Substitutions in a nanobody directed at TonB

The target is the energy transducer TonB from Dysgonomonas, possibly just one domain of it: MKKLHYLLLSLIMLCLTATHLQAQGSDSTGVKKDESFKVEANALDMPVFMGGYEGLMNFLQQNLGYPQDALKQGIEGRIAVQFTVSKDGSIKDINVIRSLFPSCDAEAVRVVSIMPKWVPGKLKGKPVDAIYTLPLSFKLPKPSSVTY

Our starting binder is this nanobody: QVQLVESGGGLVQAGGSLRLACIASGRTLNGYVMAWFRQAPGKEREFVAAIYWNANLTYYGESVKGRFTISRDNAKNTVYLQMNRLKPEDTAVYFCAAWRPERGSIFTPNPDTFWGQGTQVTVSS

This is the structural model for those sequences.
């Protein structure tokens, strides 16, 4: 059931500011509730970049470059890079699973391939190999405005 | 310091196959691109194929796409070039190269690129 994890990760990256409280009444007559969606969230701890999500974003900001040919051709969009974080924290088996442009794909792979060791995923407290999917974006810079 | 040693070159008839190997030593190759280039007499060096050491991403020159396959064996620190359906135009010295790509520019070797000494491939008619 990896599709739900990818969707959750994607939503987290996009939705940081919304707080929503919904007080809806409980259903006291719903004795036969379907518990099939109870997620075993503690069965697998996903790999974590050193410094967590903020550390990952800072690393990408500092290391991801815009390829010149892509910049000149006005190429922008998203890439998804999938890789295995080994139980020792090293990265292997890097794949571009959503492509944008040859040089952008290569740059995305370069950035992943130079990452420091991750905190490995764990199953019941034991380190395991785990697959991580990293979305990356190339967006053309906007002209800056300067106040006089 | 990375040292690269090529092997597997030789004389082959047109339509034949050869497999080149490039053994790397000296340091870990994490973050490196490994590549094959070739140079025929009187011509500029030509890109043939490249692979990331830690990724399943490969690139090929147009003249070899569909005939050549680059692969790697990380346990042996080795990169291979399988050359099929060879043509006389493939005759050249084949060089292995390794470099750490620069931010935003990964298809061009840089001044810190390590090169092997080259291996001759000759394809007869």

The site centres on a target helix bearing Ala106, Glu107, Val109, Arg110, Ser113 and Ile114, beside a stretch from Ile91 to Asn95. The nanobody meets it with CDR2 and CDR3. All the structures and binding effects here are computed predictions, and none has been measured. Numbering is sequential along each chain, with no antibody scheme. Each candidate is built from, and compared with, the best so far, which we call the working design.

We begin with E102I, in CDR3, where the glutamate only grazes target Glu107 and Arg110. Predicted affinity is reduced. The isoleucine just brushes Arg110, and although binder Arg103 gains a hydrogen bond to the backbone of target Gln62, the substitution may leave a hydrophobic side chain with little to bury against.

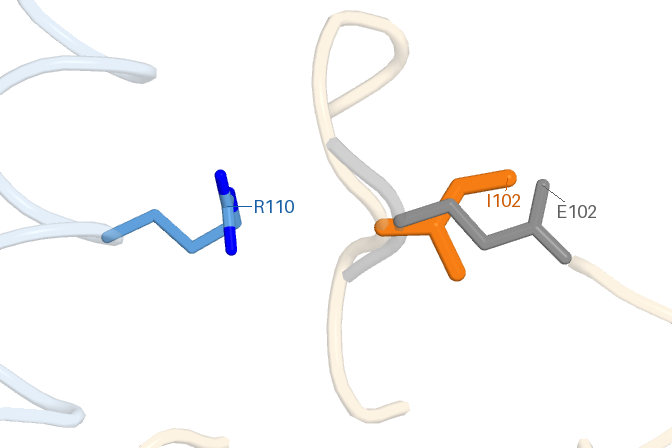
E102I beside target Arg110, with the old side chain gray, the new one orange and the target blue. Throughout, dashed lines are the polar contacts of just the one model drawn; a bond that most other predictions lack is treated as absent in the text.

Next is L57V, in CDR2, where the leucine rests on target Ala106 and Val109. This form is predicted to perform worse than the working design. No reliable pose emerges, but valine may be too short to reach that nonpolar patch.

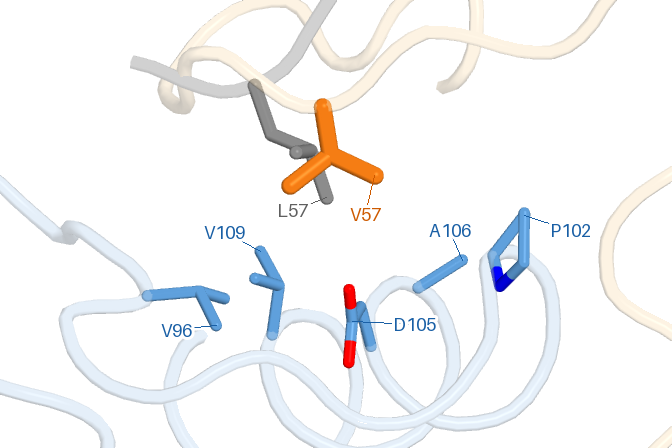
L57V near target Ala106 and Val109.

Now take L57Q, P101L and I106W together. Leu57 touches target Ala106 and Val109, Pro101 touches target Arg110, and binder Ile106 spans target Ala106 and Arg110. The computed verdict is a large loss. The binder cannot be placed with confidence; a polar group on the nonpolar patch or extra bulk in CDR3 could be responsible.

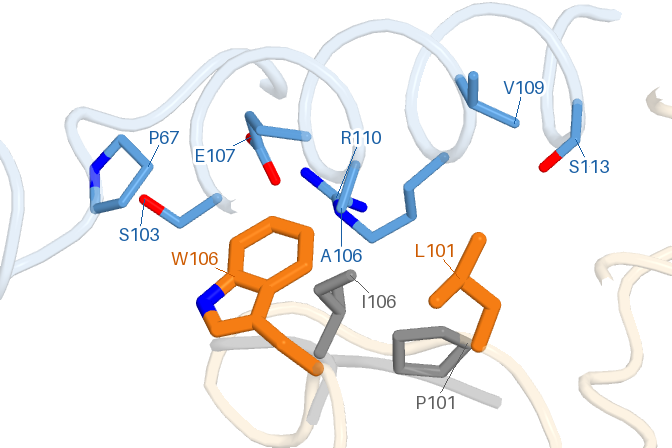
I106W and P101L near target Ala106, Glu107 and Arg110.

Y52R comes paired with E102D. Tyr52, in CDR2, covers target Ala106, Val109 and Arg110 and hydrogen-bonds to the Ala106 backbone, while Glu102 is peripheral. Carrying both, the nanobody is expected to be a far weaker binder. Its pose is uncertain, though an arginine beside target Arg110 could plausibly be repelled.

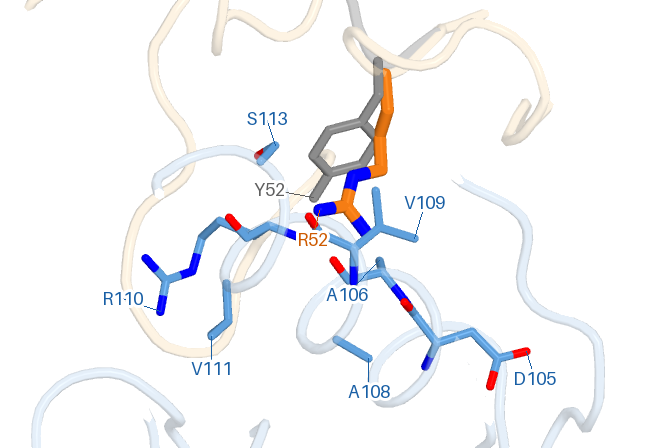
Y52R laid onto the earlier design's pose, near target Ala106, Val109 and Arg110.

Consider E102R with R103S. Glu102 hardly engages, whereas Arg103 lies against target Asn63, Leu64, Gly65 and Arg110 and hydrogen-bonds to the Leu64 backbone. The predicted effect is inconsequential, so the working design stays. Arg102 grazes target Arg110, and binder Ser103 bonds to target Glu107 while binder Gly104 loses its backbone bond to that residue. The gains and losses may cancel.

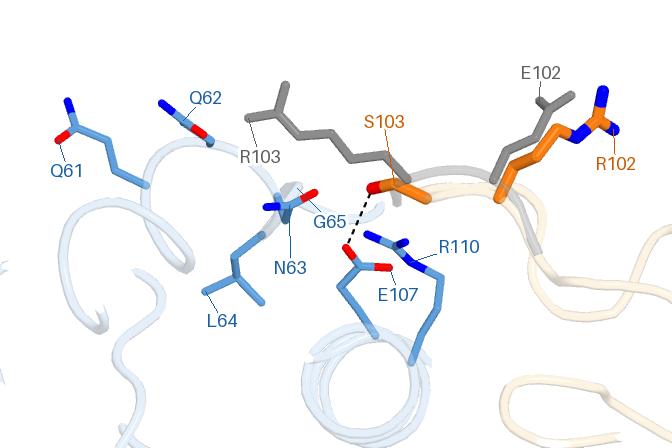
R103S and E102R near target Leu64, Glu107 and Arg110.

Y52F removes the hydroxyl from the tyrosine that covers the target helix and bonds to its Ala106 backbone. Predicted binding improves, and this becomes the working design. The hydrogen bond is gone, but Phe52 still covers target Ala106, Val109 and Arg110. Burying a hydroxyl means stripping away its water, and the bond perhaps never repaid that cost.

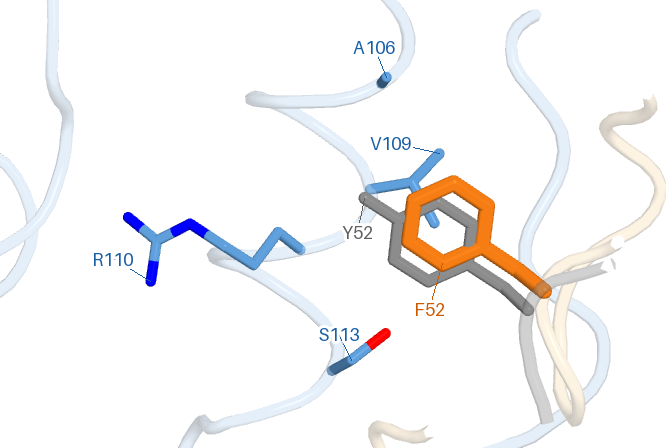
Y52F with target Ala106, Val109, Arg110 and Ser113.

The next candidate combines G31L, F52L and P101W. Gly31, in CDR1, skims target Ser113, Phe52 covers the helix, and Pro101 meets target Arg110. Predicted affinity is sharply reduced. Leu31 makes only glancing contacts, Leu52 keeps just target Ala106, and Trp101 stays on Arg110. The pose shifts, and despite some new contacts, binder Asn54 and Ala55 let go of target Ile94, suggesting a poorly seated CDR2.

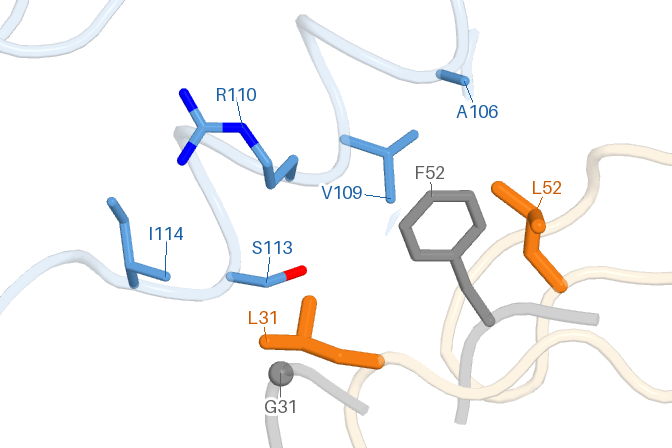
F52L and G31L near target Ala106, Arg110 and Ser113.

F52L alone replaces the ring lying on target Ala106, Val109 and Arg110. This form is modelled to perform worse than the working design. Leucine keeps the first two contacts but misses Arg110, while binder Ala55 and Asn56 lose contacts along target Ile94 and Asn95. The broad ring seems to help position the rest of its loop.

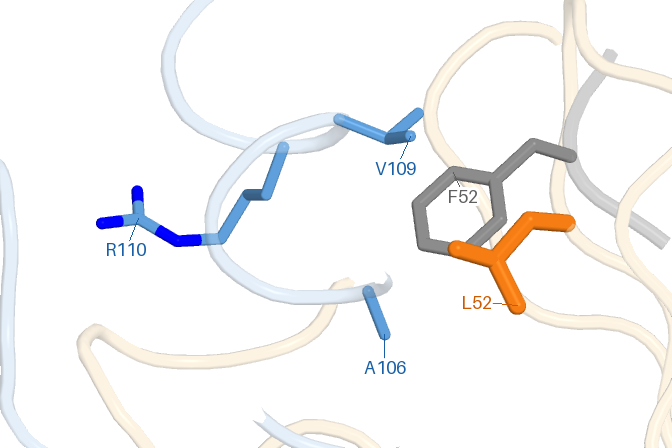
F52L with target Ala106, Val109 and Arg110.

F52Y, A55Y and L57K all fall in CDR2. All three old residues touch target Val109, with Ala55 also against target Ile94. The computed verdict is a heavy loss. There is no dependable pose to read. The restored hydroxyl is already disfavored, and bulk at 55 or a buried charge at 57 could compound it.

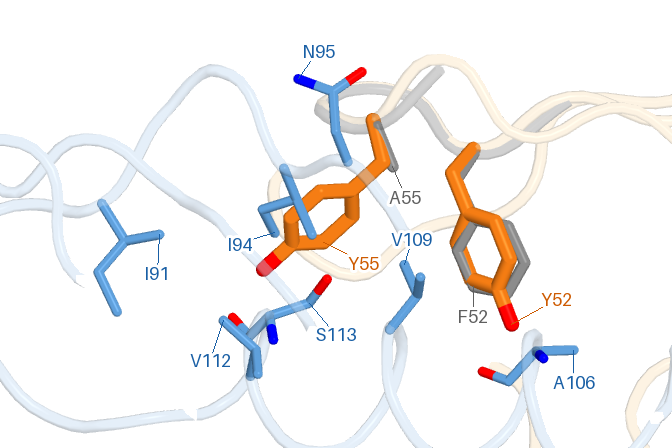
F52Y and A55Y laid onto the earlier design's pose, near target Ile94, Ala106 and Val109.

Then come F52I, G104I and F107I. Both phenylalanines contact target Ala106, and the Gly104 backbone bonds to target Glu107. With these, we expect a much weaker binder than the working design. The complex has no trustworthy arrangement; losing two rings may hollow out the interface, and replacing glycine may strain CDR3.

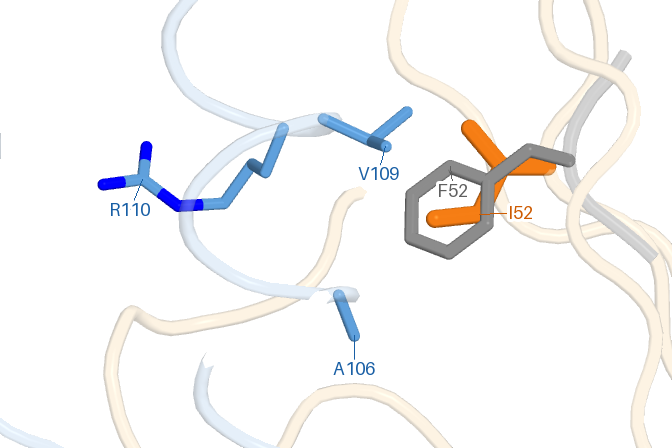
F52I with target Ala106, Val109 and Arg110.

I106R changes the CDR3 isoleucine that now lies against target Ala106, Glu107 and Arg110. The predicted effect is negligible, and it is not carried forward. The arginine forms a salt bridge with target Asp69 instead, while binder Tyr59 loses a hydrogen bond to the target Ala106 backbone. The new charge pair may simply offset what is given up.

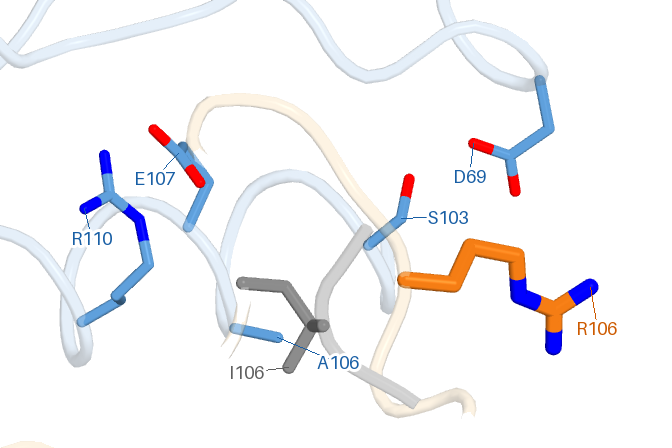
I106R near target Asp69, Ala106 and Arg110.

Now we have G31D, F52M and R103P. Gly31 skims target Ser113, Phe52 sits on the helix, and Arg103 reaches target Leu64 and Gly65. Predicted binding deteriorates greatly. Asp31 meets target Ile114, Met52 keeps the ring's partners, and Pro103 meets target Arg110. However, binder Asn54 and Asn56 lose their hydrogen bonds along target Ile94 and Asn95, a likely cost that we cannot assign to one substitution.

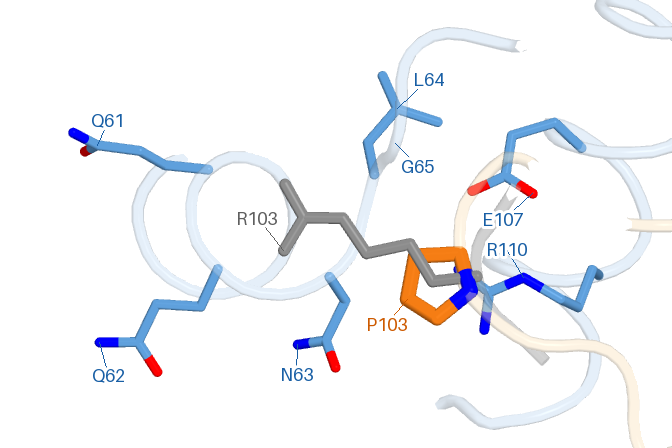
R103P near target Leu64, Gly65 and Arg110.

R100F, E102R and R103S arrive together in CDR3. Arg100 scarcely reaches target Ile114, Glu102 grazes target Arg110, and Arg103 holds target Leu64 and Gly65. Predicted affinity is improved, and all three join the working design. Phe100 settles against Ile114, Arg102 stays peripheral, and binder Ser103 bonds to target Glu107, though Ala55 leaves target Val109. Since E102R with R103S was neutral earlier, the new hydrophobic contact is an appealing explanation, but that comparison had Tyr52 and does not isolate it.

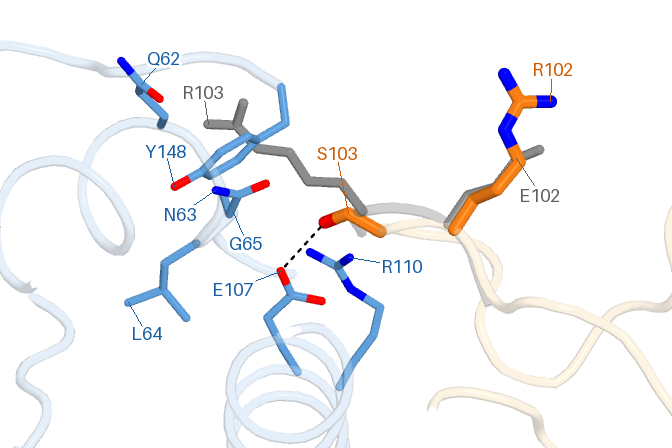
R103S and E102R near target Gly65, Glu107 and Arg110.

Next are G31L, N56I and P101I. Gly31 lies near target Ser113, Asn56 hydrogen-bonds to target Ile94 and Asn95, and Pro101 leans on target Arg110. This form is predicted to perform far worse. Leu31 gains contact with target Ser113 and Ile114, and Ile101 keeps Arg110, but Ile56 loses the Asn95 bond. Binder Phe52 and Ile106 also leave Arg110, and Phe100 leaves Ile114, so the added bulk may displace better packing.

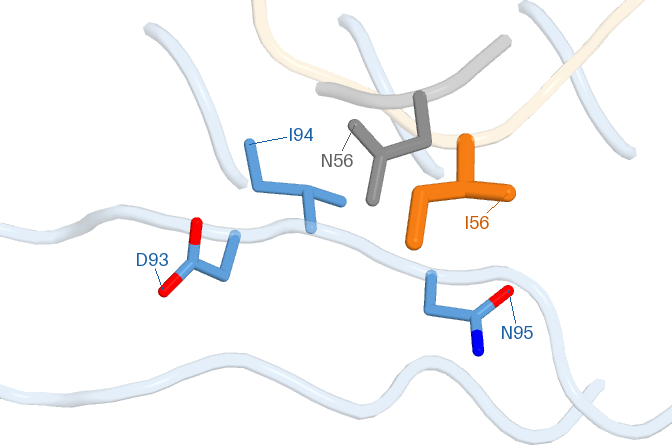
N56I with target Asp93, Ile94 and Asn95.

N30S alters a CDR1 residue that only brushes target Ser113. The computed verdict is neutral, and Asn30 stays. Serine makes the same faint contact, so this position probably contributes little.

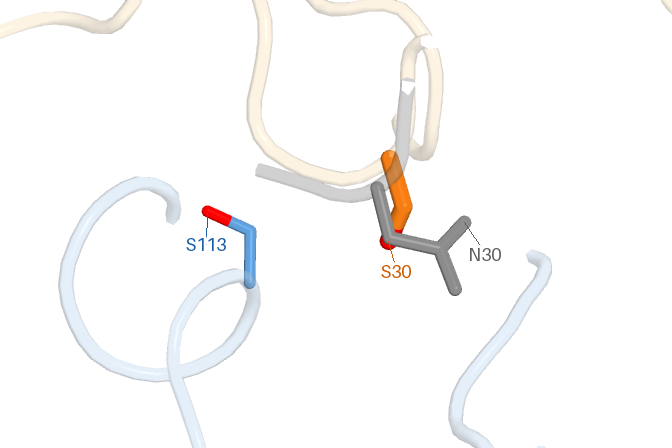
N30S beside target Ser113.

Another candidate carries N30H, F52L and F107Y. Asn30 is at the rim, Phe52 now rests on target Val109 and Arg110, and Phe107 on target Ala106. It is expected to be a far weaker binder. No convincing pose is found. Leu52 was unfavorable alone, and a hydroxyl near nonpolar Ala106 may add to the penalty.

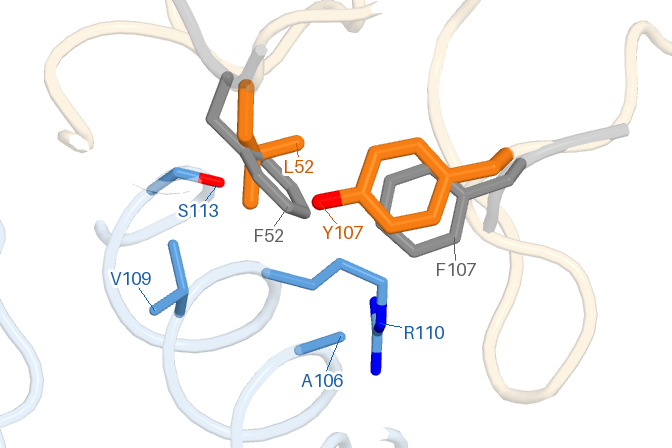
F52L and F107Y near target Ala106, Val109 and Arg110.

Take N56L, S103T and G104D. Asn56 bonds to target Ile94 and Asn95, while binder Ser103 bonds to target Glu107 and Gly104 grazes it. The predicted effect is detrimental. Thr103 bonds to target Glu107 and Arg110, and Asp104 to the backbone of target Gln68. Leu56 keeps its backbone bond but loses the one to Asn95. That loss, or the glycine's lost flexibility, may outweigh the new bonds.

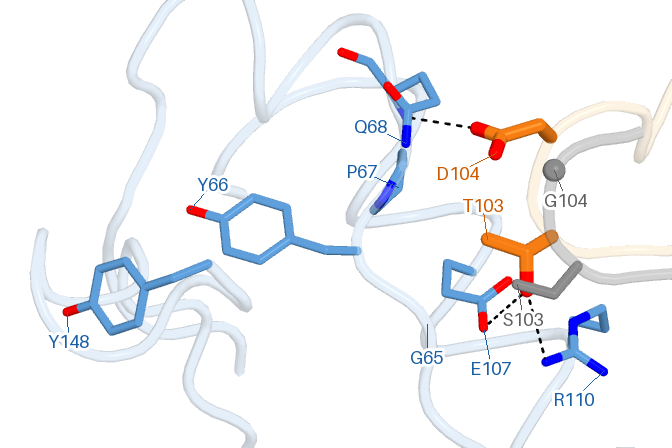
S103T and G104D near target Gln68, Glu107 and Arg110.

N54I and Y59F both lie in CDR2. Asn54 pairs its backbone with target Asp93 and Ile94, while Tyr59 touches target Ala106 and bonds to the backbone of target Pro102. Predicted binding improves, and both are kept. Ile54 preserves the backbone pairing and adds packing against target Ile91, Ile94 and Ser113; Phe59 gives up its bond but stays on Ala106. More buried nonpolar surface is the likely reason, though neither substitution is tested alone.

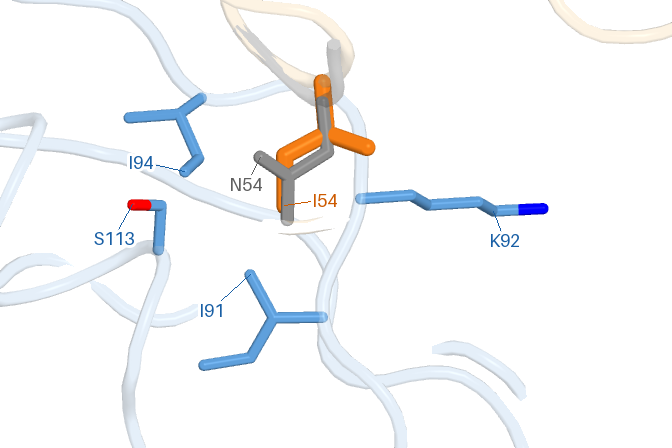
N54I with target Ile91, Lys92, Ile94 and Ser113.

The best design overall carries Y52F, N54I, Y59F, R100F, E102R and R103S. Its interface is confidently modelled, and it is predicted to bind far better than the start.

Here is its sequence: QVQLVESGGGLVQAGGSLRLACIASGRTLNGYVMAWFRQAPGKEREFVAAIFWIANLTFYGESVKGRFTISRDNAKNTVYLQMNRLKPEDTAVYFCAAWFPRSGSIFTPNPDTFWGQGTQVTVSS

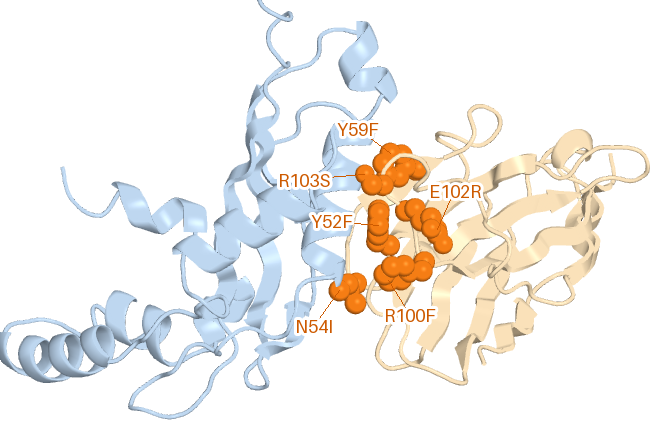
The final complex, with the target pale blue, the binder pale orange and side chains that differ from the start as orange spheres.

So what does this target want? The predictions favor a hydrophobic cover over its helix around Ala106, Val109 and Arg110, supplied by binder Phe52, Leu57, Phe59, Pro101, Ile106 and Phe107. The clearest lessons come from single substitutions: phenylalanine beats tyrosine and leucine at 52, and leucine beats valine at 57.

Alongside that cover, they favor CDR2 backbone pairing with target Ile94, with a hydrophobic residue at 54, a small one at 55, and asparagine at 56 to bond with target Asn95. Around the edge, binder Phe100 meets target Ile114, binder Ser103 bonds to target Glu107, and framework Arg72 forms a salt bridge with target Asp93.

They disfavor losing the ring at 52 and, on the less certain evidence of combined substitutions, polar residues at 57 and larger ones at 31, 55, 101 or 104. Extra contacts at the rim are not predicted to pay when the helix packing or the CDR2 hydrogen bonds are lost in exchange.